The target is Proteasome chaperone 4 from Nakaseomyces.

Target sequence: MSQIVVDGLLVRVDCDVEDGVKSPISLNLCLSGDEELKSSRLECYYYTIMGRKDDVLGIPLRDTSSDWIRDLARLCATMITKKYNKPCYVTISTVGENNFQASTIPLLAAVKEHVATLVN

Starting nanobody sequence, numbered sequentially along the chain: QVQLQESGGGLVQAGGSLRLSCAASGGTSDIAYMAWFRQAPGKAREFAAGIFVSSGHTDYEDSVKGRFTISRDNAKNTMYLQMNSLKPEDTAVYYCAADTEEGLYDTDFYSDFAYWGKGTQVTVSS

Structure prediction before any mutation:
């Protein structure tokens, strides 16, 4: 598990990887603001697989009213499936409110680095 | 082939404002992210601000937060950078850049964008 702070938003990154050609990668992000509460709420759940000709196919398994959280989940899941040729599940949970927005590129970079430590 | 054309650079006094524009043309349907980079004399080119085309979400380098605002007009395929409270250290050549979603995943985000403009000079006098 790793953590990053972007624009005052604390993001906890957790990833589970199993060996195997078709074994999925599971990524879990937890977003919290200035304070930590004891409970979190699942906000978004996204699934990707590699399709034909290197296209990634994605399915939202639980949608959210937050366009930013939806896009973050999709981008993370797509990036992982594209890079590793494995199915990917991404969950994004929030503590407190669900109207967070922050710079996306640092978060994508942190996810990419964290997953790379686990898959290889 | 995507082509990017910057405009709006020039000379401005410290504390002043300037608005840069970047018009995108060609096969723009694959563009997922547009950004402004800047390169001061003798320094490496650095990211300043970026915007996701579909969602409108923005990213800013810390040194420009609160002073610069990136925006996009989807109908015109044009990105803007509103620069307020300009300082002499903002003097640089400003480049428009654009990338595909795949490009964001595979490379150093801040140096390997697929498409680049030729740049526009911004000079801030003290």
């Amino acid at each position: 598990m790793s953590q990053i702070v972007v624009d005052g938003l604390l993001v906890r990154v957790d990833c589970d990887v199993e060996d195997g050609v078709k074994s999925p990668i599971s990524l879990n992000l937890c977003l919290s603001g200035d304070e930590e509460l004891k409970s979190s709420r699942l906000e978004c759940y996204y699934y990707t697989i590699m399709g034909r000709k290197d296209d990634v196919l994605g399915i939202p398994l639980r949608d959210t009213s937050s366009d930013w959280i939806r896009d973050l989940a999709r981008l993370c899941a797509t990036m992982i499936t594209k890079k590793y040729n494995k199915p990917c599940y991404v969950t994004i949970s929030t503590v407190g409110e669900n109207n967070f927005q922050a710079s996306t590129i640092p978060l994508l970079a942190a996810v990419k680095e964290h997953v790379a430590t686990l898959v290889n | 082939q995507v082509q990017l054309q910057e405009s709006g650079g020039g000379l401005v006094q410290a504390g002043g404002s300037l608005r840069l524009s970047c018009a995108a043309s060609g096969g723009t349907s694959d563009i997922a992210y547009m950004a402004w980079f800047r390169q001061a004399p003798g320094k490496a080119r650095e990211f300043a601000a970026g915007i996701f085309v579909s969602s409108g979400h923005t990213d800013y380098e810390d040194s420009v937060k609160g002073r610069f605002t990136i925006s996009r007009d989807n109908a015109k395929n044009t990105m803007y950078l509103q620069m307020n409270s300009l300082k002499p250290e903002d003097t640089a050549v400003y480049y428009c850049a654009a990338d595909t979603e795949e490009g964001l995943y595979d490379t150093d985000f801040y140096s390997d964008f697929a498409y680049w403009g030729k740049g526009t000079q911004v000079t801030v006098s003290s």

All structures and binding effects here are computed predictions, not measurements.

The starting design is the first incumbent, the design to beat. Its H57, in CDR2, hydrogen-bonds to the backbone of target W68 and rests against W68 and Q101. Should you expect H57→N to boost binding?

Prediction: No, expect about the same binding, so H57 stays. N57 keeps only the W68 packing, while binder S55 settles against target D71, which may offset the loss.

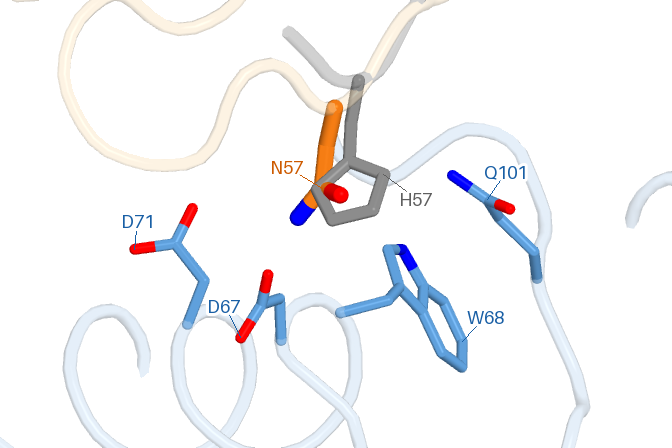
H57→N near target D67, W68, D71 and Q101, with the old side chain gray, the new one orange and target residues blue. Dashes in these pictures mark polar contacts in a single prediction; only those that persist from model to model count as bonds in the text.

Binder D59, in CDR2, lies against target S103 and I105 and hydrogen-bonds to the T104 backbone. Does the D59→Y mutant retain, exceed or fall short of the incumbent's binding?

Prediction: It falls far short. The mutant cannot be placed reliably on the target, so its contacts are unknown. A bulky ring may be unable to replace a small carboxylate beside the target backbone.

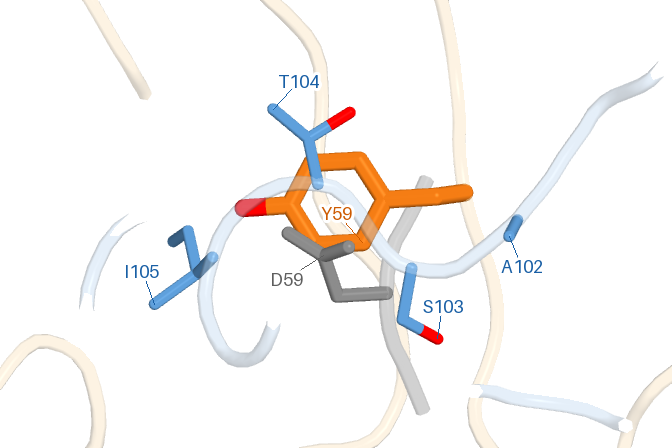
D59→Y near target A102, S103, T104 and I105.

Binder F52, in CDR2, contacts target L75, T104 and I105. Does the F52→Y mutant bind less well than the incumbent?

Prediction: Yes, less well. No dependable bound structure emerges, but the added hydroxyl may be poorly accommodated in this largely nonpolar patch.

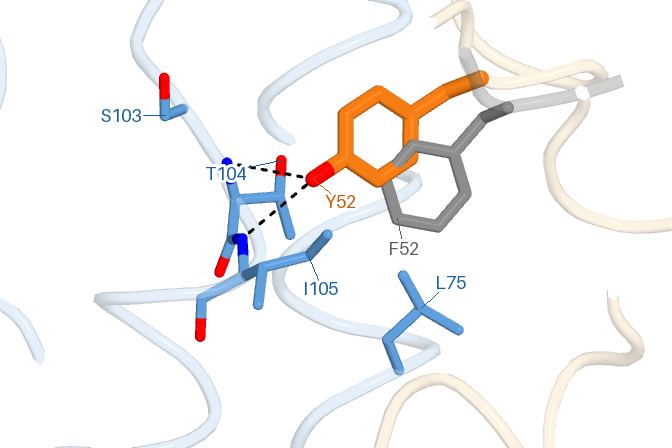
F52→Y near target L75, S103, T104 and I105.

Binder D59 still meets target S103, I105 and the T104 backbone. Does D59→F make the nanobody stickier?

Prediction: No, far less sticky, and how it would sit on the target is uncertain. Phenylalanine fares as tyrosine does, which suggests that the trouble lies in losing aspartate or adding bulk, rather than in tyrosine's hydroxyl.

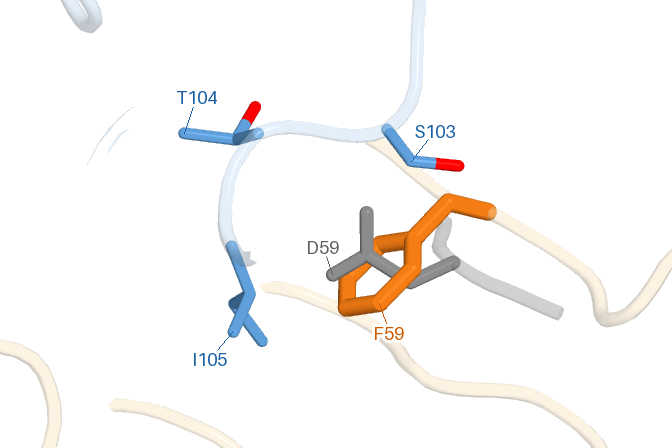
D59→F near target S103, T104 and I105.

Binder Y105, in CDR3, rests on target L75, T78 and M79, and its backbone hydrogen-bonds to target K112. Does Y105→F compromise binding?

Prediction: It doesn't; it strengthens it, and this mutant becomes the incumbent. F105 keeps the same contacts. Elsewhere, binder H57 shifts its hydrogen bond from the backbone of target W68 to the side chain, and binder D62 nears the like-charged target D7. The likely benefit is that a mostly hydrophobic helix face no longer has to accommodate a hydroxyl.

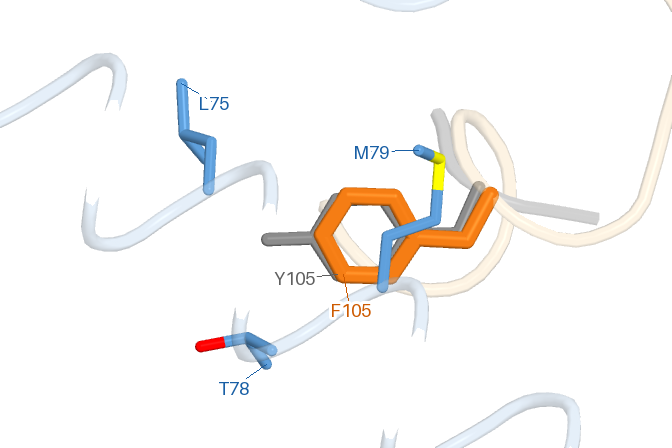
Y105→F near target L75, T78 and M79.

In this incumbent, binder D59 touches target S103 and hydrogen-bonds to the T104 backbone. Should you expect D59→G to boost binding?

Prediction: No, expect a steep decline. There is no trustworthy model of this complex, but glycine has no side chain to make the bond and may loosen CDR2. Excess bulk alone therefore seems unable to explain this position's sensitivity.

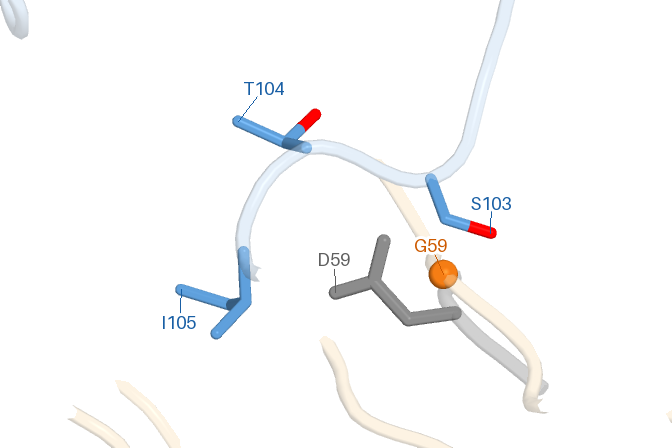
D59→G near target S103, T104 and I105.

Binder S55, in CDR2, only grazes target D71. Does the S55→E mutant retain, exceed or fall short of the incumbent's binding?

Prediction: It far exceeds it, and E55 is carried forward with F105. The glutamate lies against target D71 and forms a salt bridge with R74. Binder H57 trades its hydrogen bond to target W68 for a bond and packing with D71, and binder D59 gains a bond to the target's I105 backbone. Reaching the positive R74 probably outweighs the cost of approaching the negative D71.

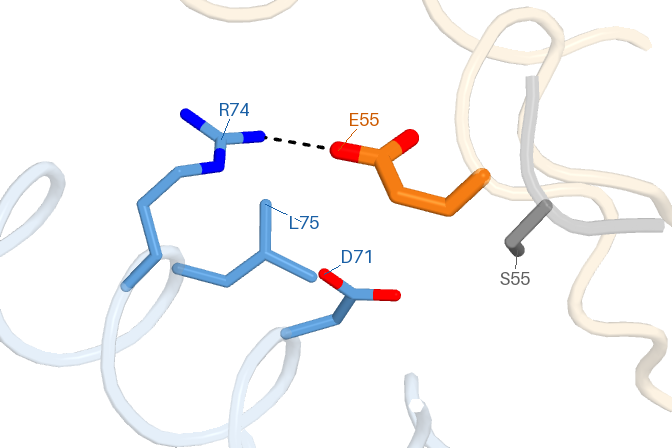
S55→E near target D71, R74 and L75.

Binder F52 still sits among target L75, T104 and I105. Does the F52→W mutant bind less well than the incumbent?

Prediction: No, about as well, and F52 stays. W52 contacts target L75, I105 and L108 and hydrogen-bonds to T104, while binder L104 loses touch with target I105. These changes may cancel. Since a larger ring fits, tyrosine's difficulty here is probably not one of size alone.

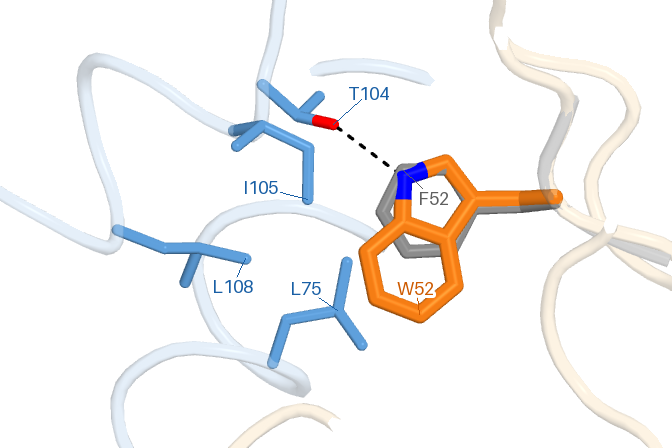
F52→W near target L75, T104, I105 and L108.

Binder F105 covers target L75, T78 and M79, with its backbone bonded to target K112. With E55 present, does the reversal F105→Y make the nanobody stickier?

Prediction: No, less sticky. Y105 keeps the backbone bond and the M79 contact but loses L75 and T78, consistent with a hydroxyl unsettling the ring's fit.

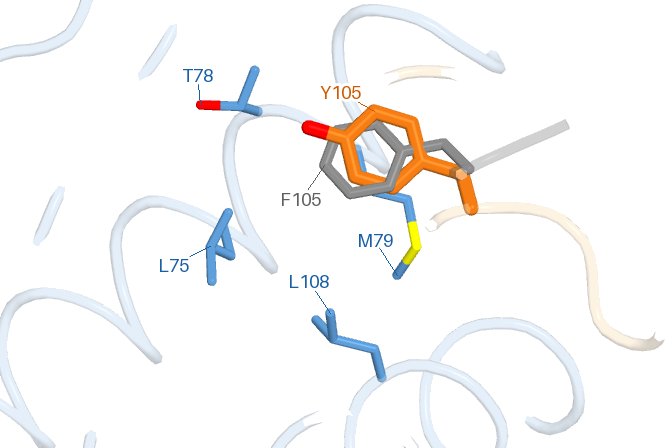
F105→Y near target L75, T78, M79 and L108.

Binder F113, in CDR3, makes no lasting contact with the target. Does F113→Y compromise binding?

Prediction: It doesn't; it strengthens it, and Y113 joins E55 and F105 in the incumbent. Y113 makes no lasting contact either, although binder F109 now reaches target K112. An indirect effect on the loop's shape is possible, but the contacts do not establish a cause.

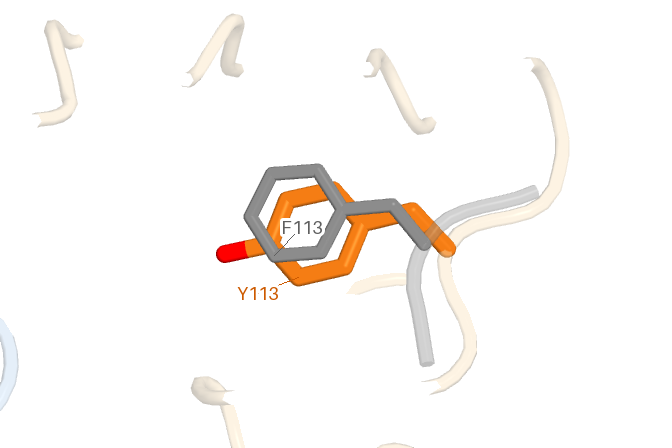
F113→Y, with no target residue close enough to be drawn.

Binder T58, in CDR2, just brushes target S103. Should you expect T58→N to boost binding?

Prediction: No, expect a large decline. N58 brushes S103 just as lightly, so the contacts leave this unexplained. Threonine's branched side chain favors extended strands and may help position its binder neighbors, H57 and D59.

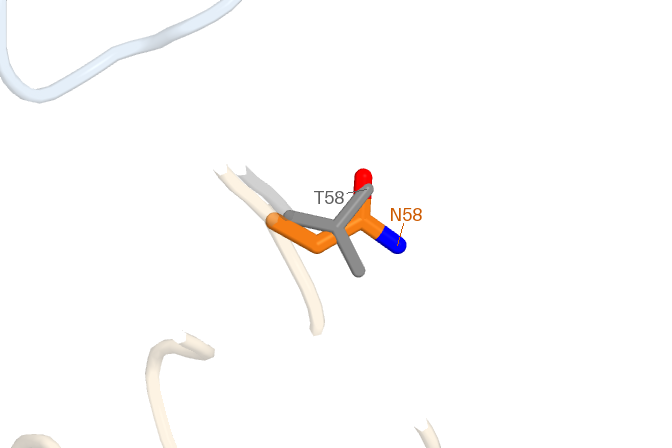
T58→N, with no target residue near enough to appear.

Binder F109, in CDR3, nestles against target I105, L108, A109 and K112. Does the F109→Y mutant retain, exceed or fall short of the incumbent's binding?

Prediction: It falls short. Y109 touches only target I105, which binder L104 no longer reaches. The polar hydroxyl probably keeps the ring from settling into this mainly hydrophobic surface.

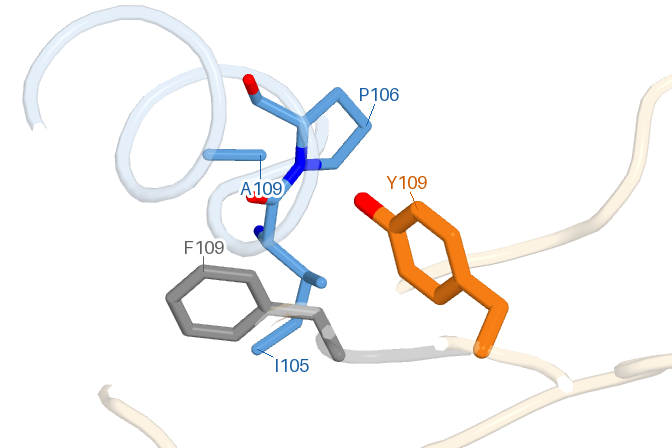
F109→Y near target I105, P106 and A109, with the old binder superimposed on the new arrangement.

Binder F105 presses on target L75, T78 and M79 and bonds through its backbone to target K112. Does the F105→R mutant bind less well than the incumbent?

Prediction: Yes, much less well. R105 leaves those partners to contact and hydrogen-bond with target K82 and K83, and binder E102 loses its salt bridge to K82. CDR2 gains some packing, but apparently too little to make up for replacing a hydrophobic anchor with a charged side chain.

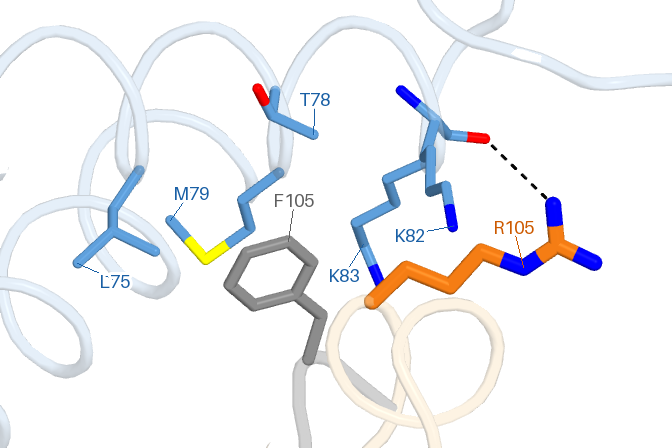
F105→R near target L75, T78, M79, K82 and K83.

Binder D59 now hydrogen-bonds to the backbone of target T104 and I105 and leans on the latter. Does D59→E make the nanobody stickier?

Prediction: No, far less sticky. E59 keeps those bonds and even adds contacts with target S103 and T104. However, the salt bridges from binder K65 to target D7 and from binder E101 to target R74 disappear. The longer side chain may shift the whole binder, suggesting that aspartate's length matters as well as its chemistry.

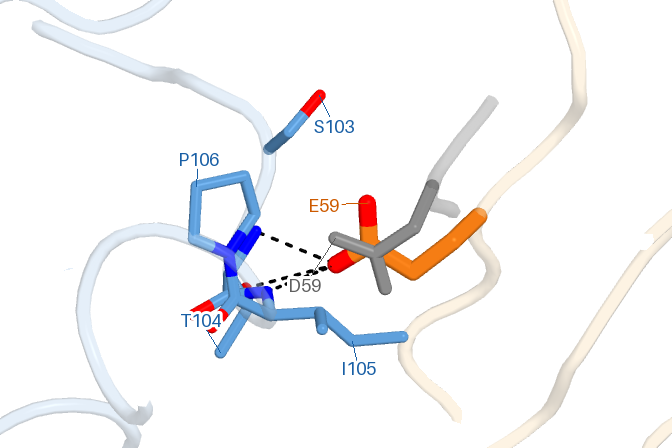
D59→E near target S103, T104, I105 and P106.

The ring of binder F109 spans target I105, L108, A109 and K112. Does the substitution F109→L compromise binding?

Prediction: Yes, severely. L109 retains only target I105, while binder L104 loses its contact with that residue and binder T107 loses its backbone bond to target K112. Hydrophobicity alone seems insufficient without the reach and flat face of phenylalanine.

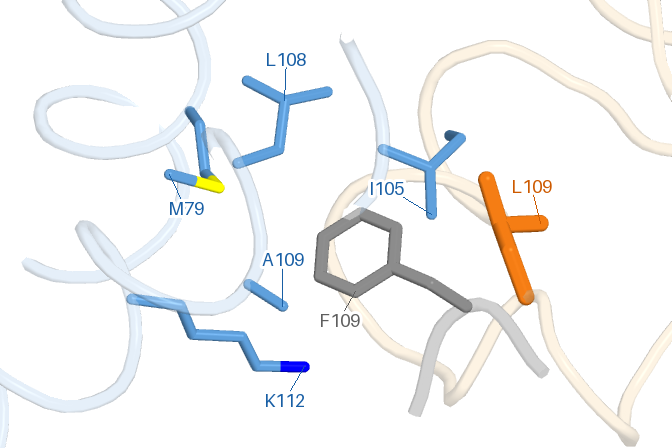
F109→L near target M79, I105, L108, A109 and K112.

Binder F105 still engages target L75, T78 and M79, plus K112 through its backbone. With Y113 now present, should you expect F105→Y to boost binding?

Prediction: No, expect a decline again. Y105 keeps T78, M79 and the backbone bond but loses L75, and binder L104 parts from target I105. Once more, the hydroxyl appears to disturb nonpolar packing.

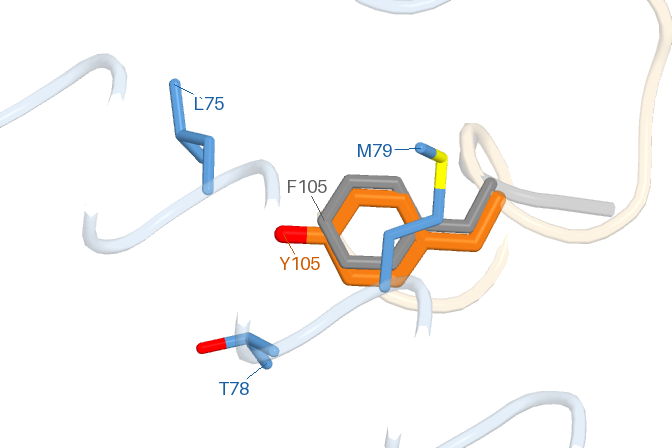
F105→Y near target L75, T78 and M79.

The best design overall carries S55→E, Y105→F and F113→Y. It is predicted to bind far better than the starting nanobody, and its interface is modelled with confidence.

Final sequence: QVQLQESGGGLVQAGGSLRLSCAASGGTSDIAYMAWFRQAPGKAREFAAGIFVSEGHTDYEDSVKGRFTISRDNAKNTMYLQMNSLKPEDTAVYYCAADTEEGLFDTDFYSDYAYWGKGTQVTVSS

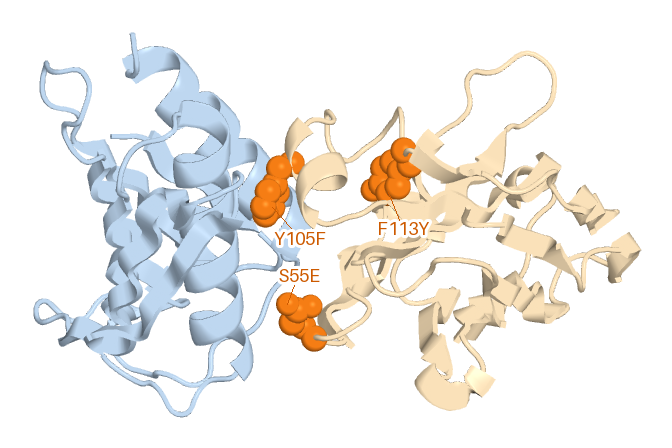
The final complex, with the target pale blue, the binder pale orange and the side chains that differ from the start as orange spheres.

Against this target, the predictions favor plain aromatic rings on the hydrophobic helix surfaces: binder F105 on target L75, T78 and M79, and binder F109 on target I105, L108, A109 and K112. Binder position 52, beside target L75 and I105, accepts phenylalanine or tryptophan. Tyrosine is disfavored at all three positions, and arginine at 105 and leucine at 109 strongly so.

Around these rings, the predictions favor acids of particular lengths. Binder position 55 benefits from glutamate, which reaches target R74. Position 59 needs aspartate against the backbone of target T104 and I105, where glutamate, glycine and the aromatic substitutions all cost heavily. Binder position 57 is more forgiving, taking histidine or asparagine. Even residues with little direct contact matter: the predictions favor tyrosine at binder position 113, and threonine over asparagine at 58.